Substitutions in a minibinder designed against a ribonuclease P protein component

Target, from Microbacteriaceae: MLDRAHRLALPTDFRRIIRRGTKQTSSLVVAYAAPSDRGLSRFGMVTSKAVGNAPTRNRVRRQLRAIAWEVKDNYSADFVIRALPAAAQSSWEELHTDVLRAIRTLGEQLQ

Starting binder, 74 residues: MSEEELNEFVLENYPEHLAYMAYRVSESAFNAMVSLLARLRAEGSEESEAELEKLRGMSPEEFEAFIQEYIKQQ

Predicted starting complex, target first:
């Protein structure tokens, strides 16, 4: 489970990352990243109604959080990850590979 | 409810609306939107909970229009 230290706590940080961060787009997600001022990574997840009904959105959000947990210590950056509709219909393996690639690309760009 | 808990509520329940509005409105308007959502949650009344659910059900475009009108009436 992604712990509180690795979750975005402030809506203003969420806005900053989306507006001023760098972006990676795939068929499954749009990921944003900005440098962290805290020395560790934090993550925010977006699942829209286009992704599906509430149970589907909750499942995708849990999947994204599980992926973020795996790499929470790999970078010092703040991320926002927005699921696209295709994320709900992807396999775990497809989503996992795609999101890890996006996070890695963004994290390496900010080093 | 603490400020931290209210912020978590907003991020958990309105992430699509926040993401859409991040580009659409000024920082002061964005903060007013967050404050509205937090206040409704903190009040906890039947009326406030109904309003929160109504807002959560809006499309991003409907939500933007609502927030812009709300701000004009402040």
């Amino acid at each position: 489970m992604l712990d509180r230290a690795h979750r975005l706590a402030l809506p203003t940080d969420f806005r900053r990352i989306i507006r001023r961060g760098t972006k990676q787009t795939s068929s499954l997600v749009v990921a944003y990243a900005a440098p962290s001022d805290r020395g560790l990574s934090r993550f925010g997840m977006v699942t829209s109604k286009a992704v599906g009904n509430a149970p589907t959105r909750n499942r995708v959000r849990r999947q994204l959080r599980a992926i973020a947990w795996e790499v929470k210590d790999n970078y010092s950056a703040d991320f926002v990850i927005r699921a696209l509709p295709a994320a709900a219909q992807s396999s775990w393996e497809e989503l996992h590979t795609d999101v890890l690639r996006a996070i890695r690309t963004l994290g390496e760009q900010l080093q | 409810m603490s400020e931290e808990e209210l912020n978590e509520f907003v991020l958990e329940n309105y992430p699509e609306h926040l993401a859409y509005m991040a580009y659409r409105v000024s920082e002061s308007a964005f903060n007013a939107m967050v404050s509205l959502l937090a206040r409704l949650r903190a009040e906890g009344s039947e009326e406030s909970e109904a309003e929160l659910e109504k807002l959560r059900g809006m499309s991003p475009e409907e939500f933007e229009a609502f927030i812009q009108e709300y701000i004009k009436q402040q």

The site on the target combines a helical patch (P11, F14, R15, I18, R19), strand residues including V46, and loop residues including R4, A9 and S48. It offers nonpolar surface among several basic side chains. The binder meets it mainly through helix 1, with F30 and V34 of helix 2 resting on target P11. All structures and changes in binding described here are computed, and none has been measured.

Each mutant is made from, and compared with, the reference, meaning the best design so far. Below, residues belong to the binder unless labelled as the target's.

1. A19I is predicted to be strongly deleterious. In the reference, A19 of helix 1 only grazes target F14 and I18, and with isoleucine the complex can no longer be modelled with confidence. A bulky, branched side chain may hold the helix away from the surface.

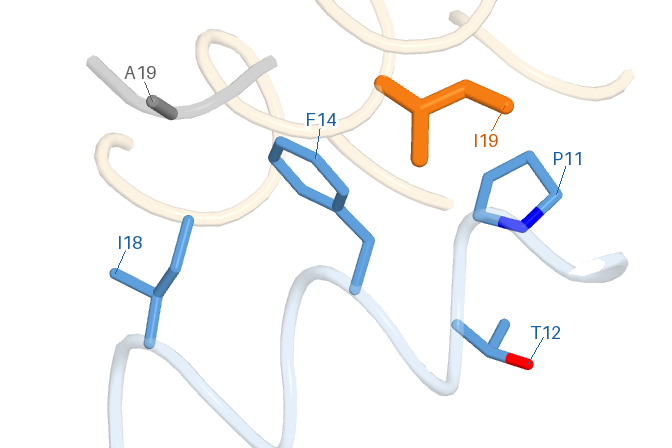
A19I overlaid on the reference pose near target P11, F14 and I18, with the old side chain gray, the new one orange and target residues blue. The close-ups each come from a single predicted structure, whose polar contacts are dashed; the discussion ignores those that don't recur across predictions.

2. With E16K and A19M, computed binding goes down sharply. E16 normally lies against target S48, but the mutant has no reliable pose. Lysine brings positive charge toward a basic surface and methionine enlarges position 19, so either could be responsible.

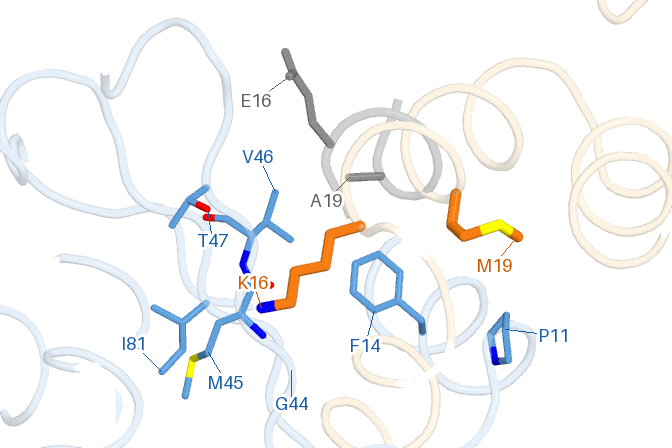
E16K and A19M overlaid on the reference pose near target F14, M45 and V46.

3. The pair E8N and F30I is predicted to be highly deleterious. The reference has a salt bridge from E8 to target R4, and F30 covers target P11 and R15. The mutant, whose placement is uncertain, lacks both the charge and the broad ring, and their effects cannot be separated.

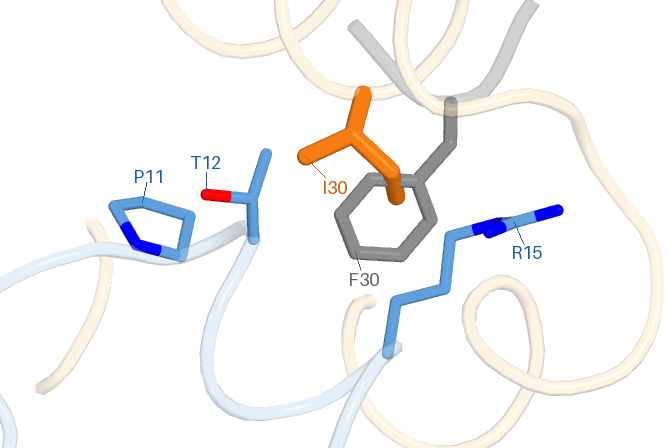
F30I with target P11, T12 and R15.

4. Combining E16A with A19V makes computed binding go far down, leaving no dependable pose. Alanine removes the acid beside target S48, while valine branches close to the backbone, as isoleucine does in mutant 1. Crowding at position 19 is plausible, though the lost glutamate may also matter.

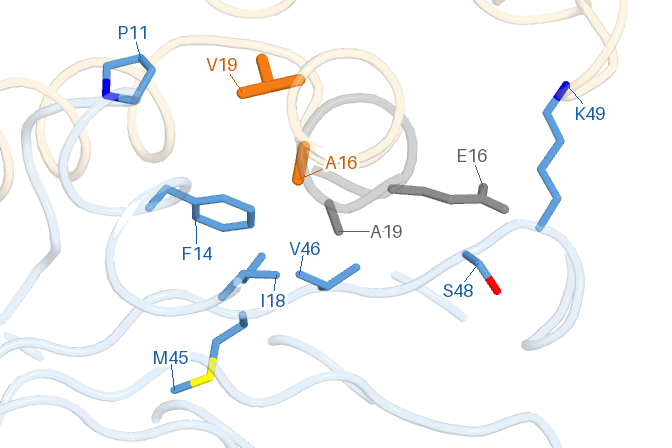
E16A and A19V overlaid on the reference pose near target F14, V46 and S48.

5. Y23E is predicted to be beneficial. The tyrosine, in helix 1, rests on target I18 and hydrogen-bonds to its backbone. Glutamate keeps the packing, hydrogen-bonds to target Y32 and adds a backbone hydrogen bond with target R19. Elsewhere, V10 settles on target P11 and A19 on target V46. An acid probably suits this arginine-rich edge better than an aromatic ring. Y23E is carried forward.

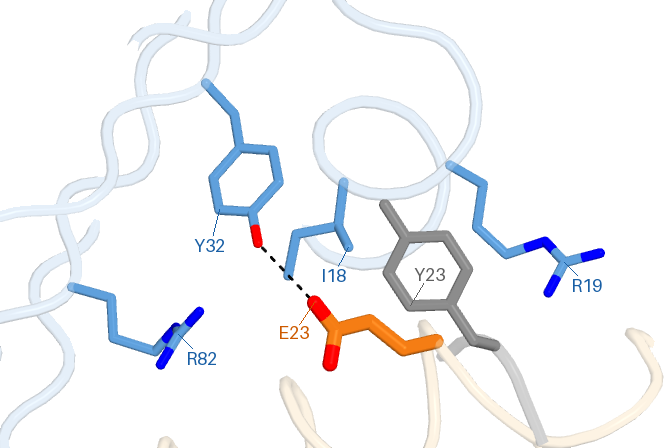
Y23E with target I18, R19, Y32 and R82.

6. For L18R with F30Q, the prediction is strongly deleterious. L18 and F30 flank target P11, and also reach target F14 and R15, respectively. With both made polar, no convincing complex emerges, which suggests that this patch needs nonpolar cover.

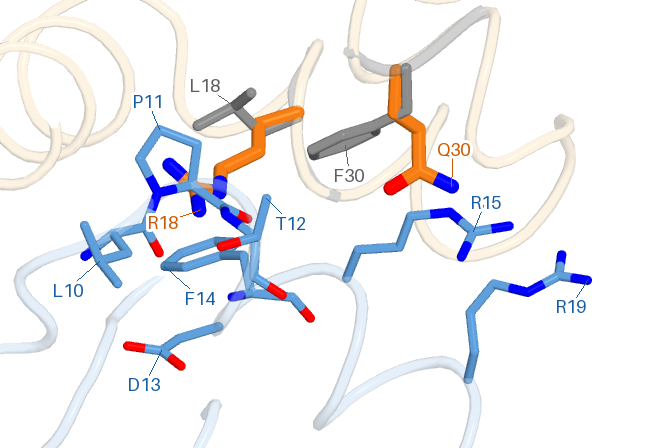
L18R and F30Q overlaid on the reference pose near target P11, F14 and R15.

7. A22Q together with F30I sends computed binding steeply down. A22 sits against target R15 and I18, with a backbone hydrogen bond to target R19. Glutamine may be too long for that space, but F30I also appears in mutant 3, and without a trustworthy pose the cause remains open.

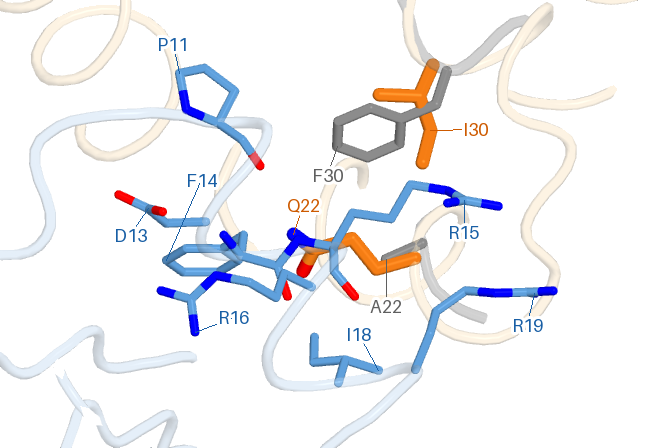
A22Q and F30I overlaid on the reference pose near target P11, R15 and I18.

8. With P15E and R24K, computed binding goes up. P15, in helix 1, only brushes target F14, M45 and V46. Glutamate lies along target V46 and T47, hydrogen-bonds to the side chain and backbone of target T47, and forms a salt bridge with target R61. Position 24 remains marginal, skimming target R19 as either residue.

E23 also gains a salt bridge to target R82, while contacts are lost between V10 and target P11, E12 and target R65, and G57 and target K49. The new interactions of E15 are the likeliest explanation, although the substitution is not tested alone. Both changes enter the reference.

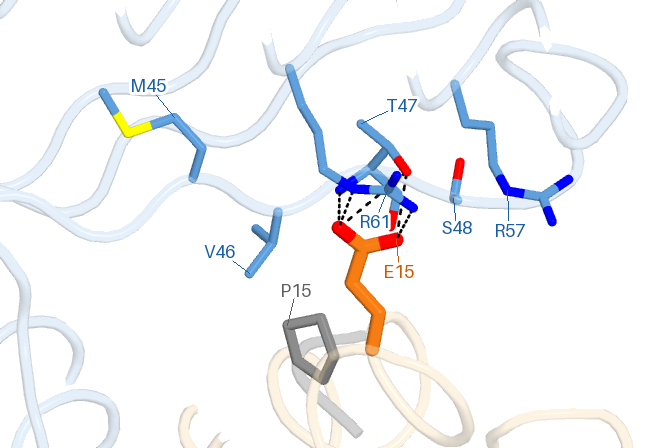
P15E with target V46, T47 and R61.

9. N7F plus V25A is predicted to be deleterious. N7, in helix 1, hydrogen-bonds to the backbone of target L8 and A9. Phenylalanine gives up these bonds for wider packing that extends to target F14, which L11 stops touching and A22 now meets. In the loop, A25 retains the backbone hydrogen bond to target R15. The added nonpolar contact may not repay the lost hydrogen bonds.

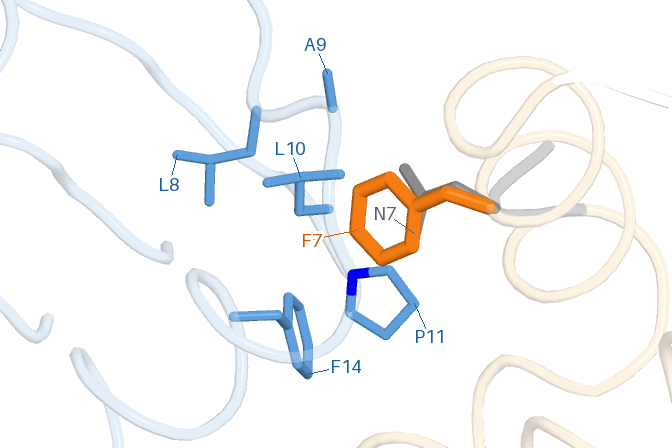
N7F with target L8, A9, L10, P11 and F14.

10. L11I with V25G is predicted to be beneficial. Leucine in the reference contacts only target F14, whereas isoleucine spans target A9, L10, P11 and F14. G25 preserves the backbone hydrogen bond to target R15, M21 and A22 now make such bonds too, and V10 returns to target P11. Isoleucine may fit the patch better and glycine may let the helix end settle closer, but neither is isolated. Both are retained.

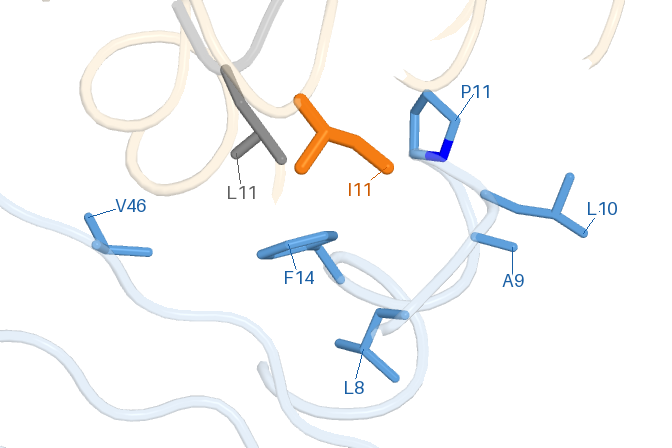
L11I with target A9, L10, P11 and F14.

11. Computed binding goes down markedly with E15L and K24M. Leucine still touches target V46 but loses the hydrogen bonds to target T47 and the salt bridge to target R61. M24 makes no lasting contact, and L18 leaves target F14 as A22 meets target I18. Since K24 is peripheral, the result supports the reading of mutant 8 that position 15 benefits from a carboxylate.

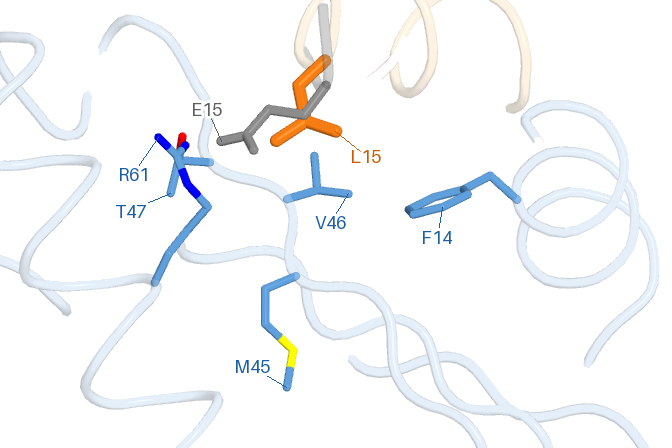
E15L with target V46, T47 and R61.

12. N7T is predicted to be deleterious. Both residues rest on target P11, so the local contacts do not explain the decline. Farther away, M21 loses its backbone hydrogen bond to target R15 and G25 gains one to target R19, suggesting a small shift of the helix.

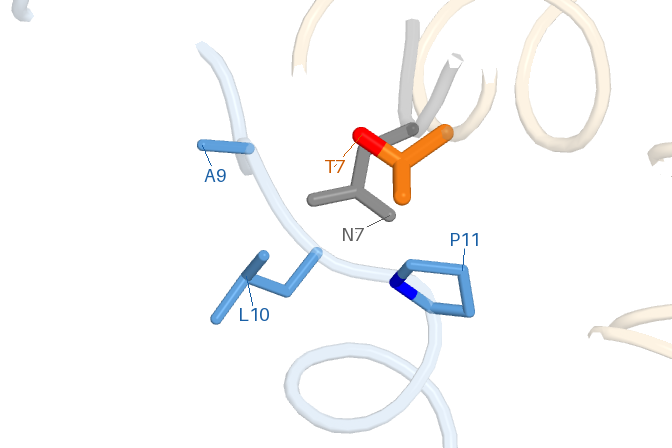
N7T with target A9, L10 and P11.

13. E16K paired with F30M gives a large fall in computed binding, and no pose is well supported. In this reference, E16 touches target S48 and hydrogen-bonds to the backbone of target K49, while F30 covers target P11, T12 and R15. Charge reversal beside a target lysine may be costly, as may exchanging a flat ring for a flexible chain.

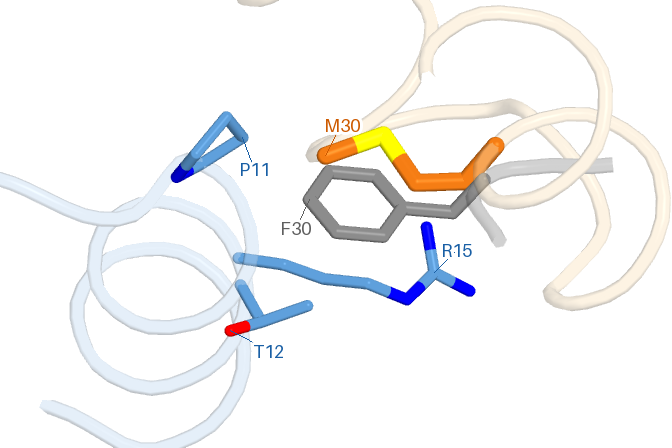
F30M with target P11, T12 and R15.

14. V10T is predicted to be neutral. Threonine, similar in shape to valine, keeps the contact with target P11, so this helix 1 position appears to tolerate a hydroxyl. The reference keeps valine.

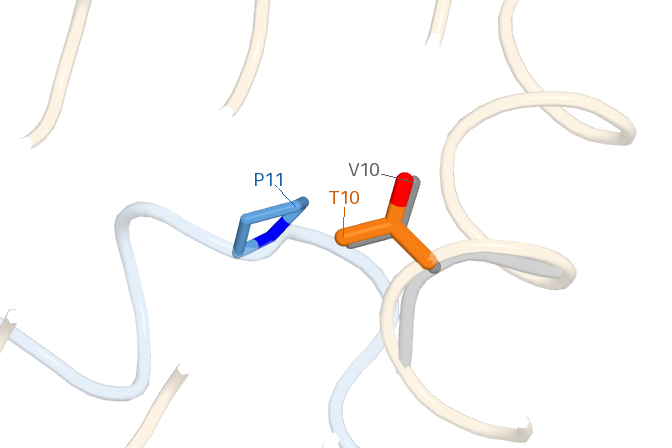
V10T with target P11.

15. Under E23Y and G57P, computed binding goes down substantially. The restored tyrosine stays on target I18 but lacks the backbone hydrogen bond to target R19. E15 also loses packing on target T47 and M21 its bond to target R15, although A22 gains contact with target I18. Position 57, in helix 3, barely reaches target K49 in either form. The outcome agrees with mutant 5, though proline could also disturb its helix.

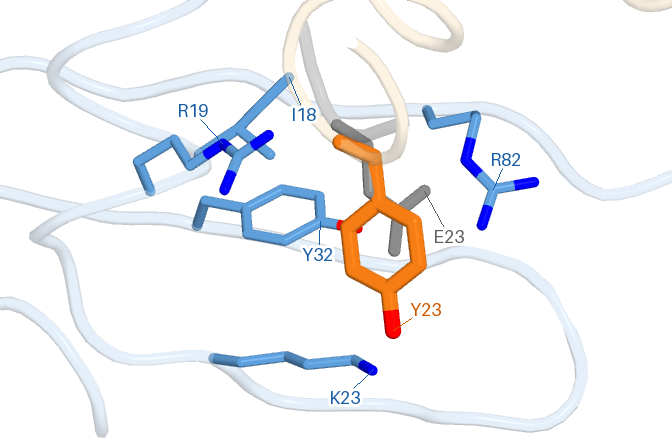
E23Y with target I18, R19, Y32 and R82.

16. N7K with R56S is predicted to be neutral. Lysine keeps the contact with target P11 and adds target L10. The hydrogen bond from position 56 in helix 3 to target K49 survives, as expected for one made through the binder's backbone. Neither substitution is carried forward.

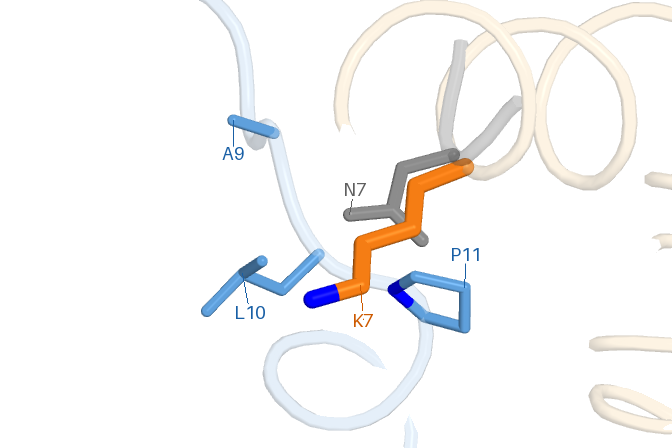
N7K with target A9, L10 and P11.

17. The combination of N7E and A19D is predicted to be strongly deleterious. E7 remains on target P11, and D19 keeps the contact with target V46 while adding a salt bridge to target R82. The contacts alone do not account for the loss. Placing a charge against valine may cost more than the bridge returns, and every larger residue tried at position 19 accompanies a steep decline.

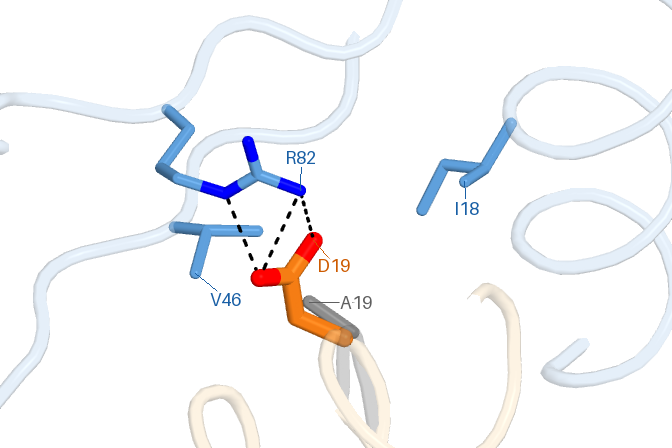
A19D with target I18, V46 and R82.

18. With E16K and F30R, computed binding goes down heavily, and the binder cannot be placed reliably. The substitutions replace the acid near target K49 and the ring on target P11, T12 and R15 with positive side chains. Repulsion from these basic surroundings is a reasonable inference.

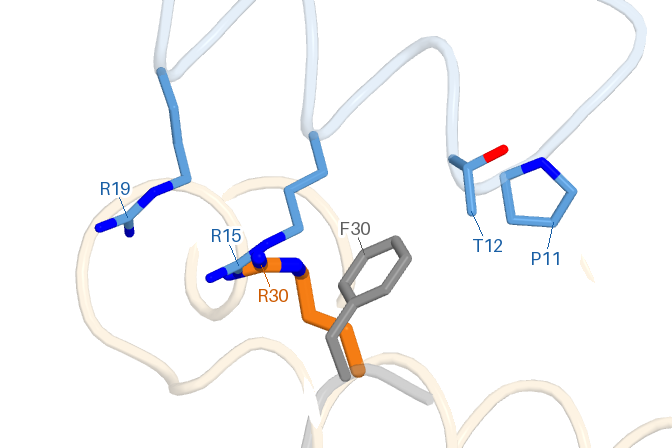
F30R overlaid on the reference pose near target P11, T12, R15 and R19.

The best design overall is mutant 10, which carries L11I, P15E, Y23E, R24K and V25G. It has a confidently modelled interface and is predicted to bind far better than the starting binder.

Final sequence: MSEEELNEFVIENYEEHLAYMAEKGSESAFNAMVSLLARLRAEGSEESEAELEKLRGMSPEEFEAFIQEYIKQQ

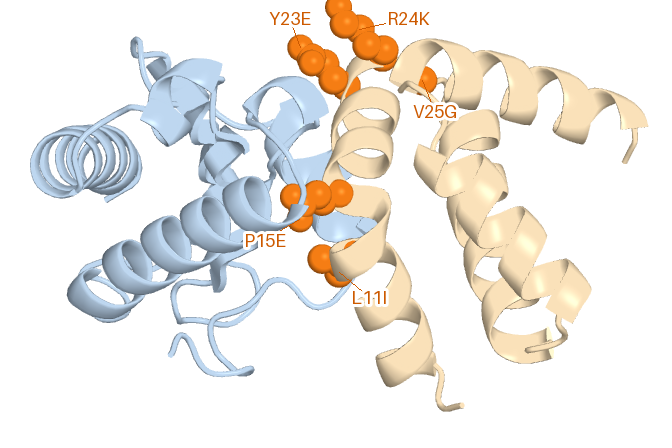
The final complex, with the target pale blue, the binder pale orange and side chains that differ from the start as orange spheres.

For this target, the predictions favor nonpolar cover over target P11 and F14, supplied by I11, L18 and F30, with V10 and V34 alongside. Around that core they favor glutamates: E15 toward target T47 and R61, E23 beside target I18 and R19, and probably E8 at target R4 and E16 near target K49. Small residues appear to suit positions 19, 22 and 25, the last two of which bind target R15 through their backbones in the model.

The predictions argue against enlarging A19, even for a salt bridge, and against threonine at position 7. Replacing F30, removing the acids at 15 and 16, or placing positive charge at 16, 18 or 30 also appears unfavorable, although those changes are seen only in double mutants.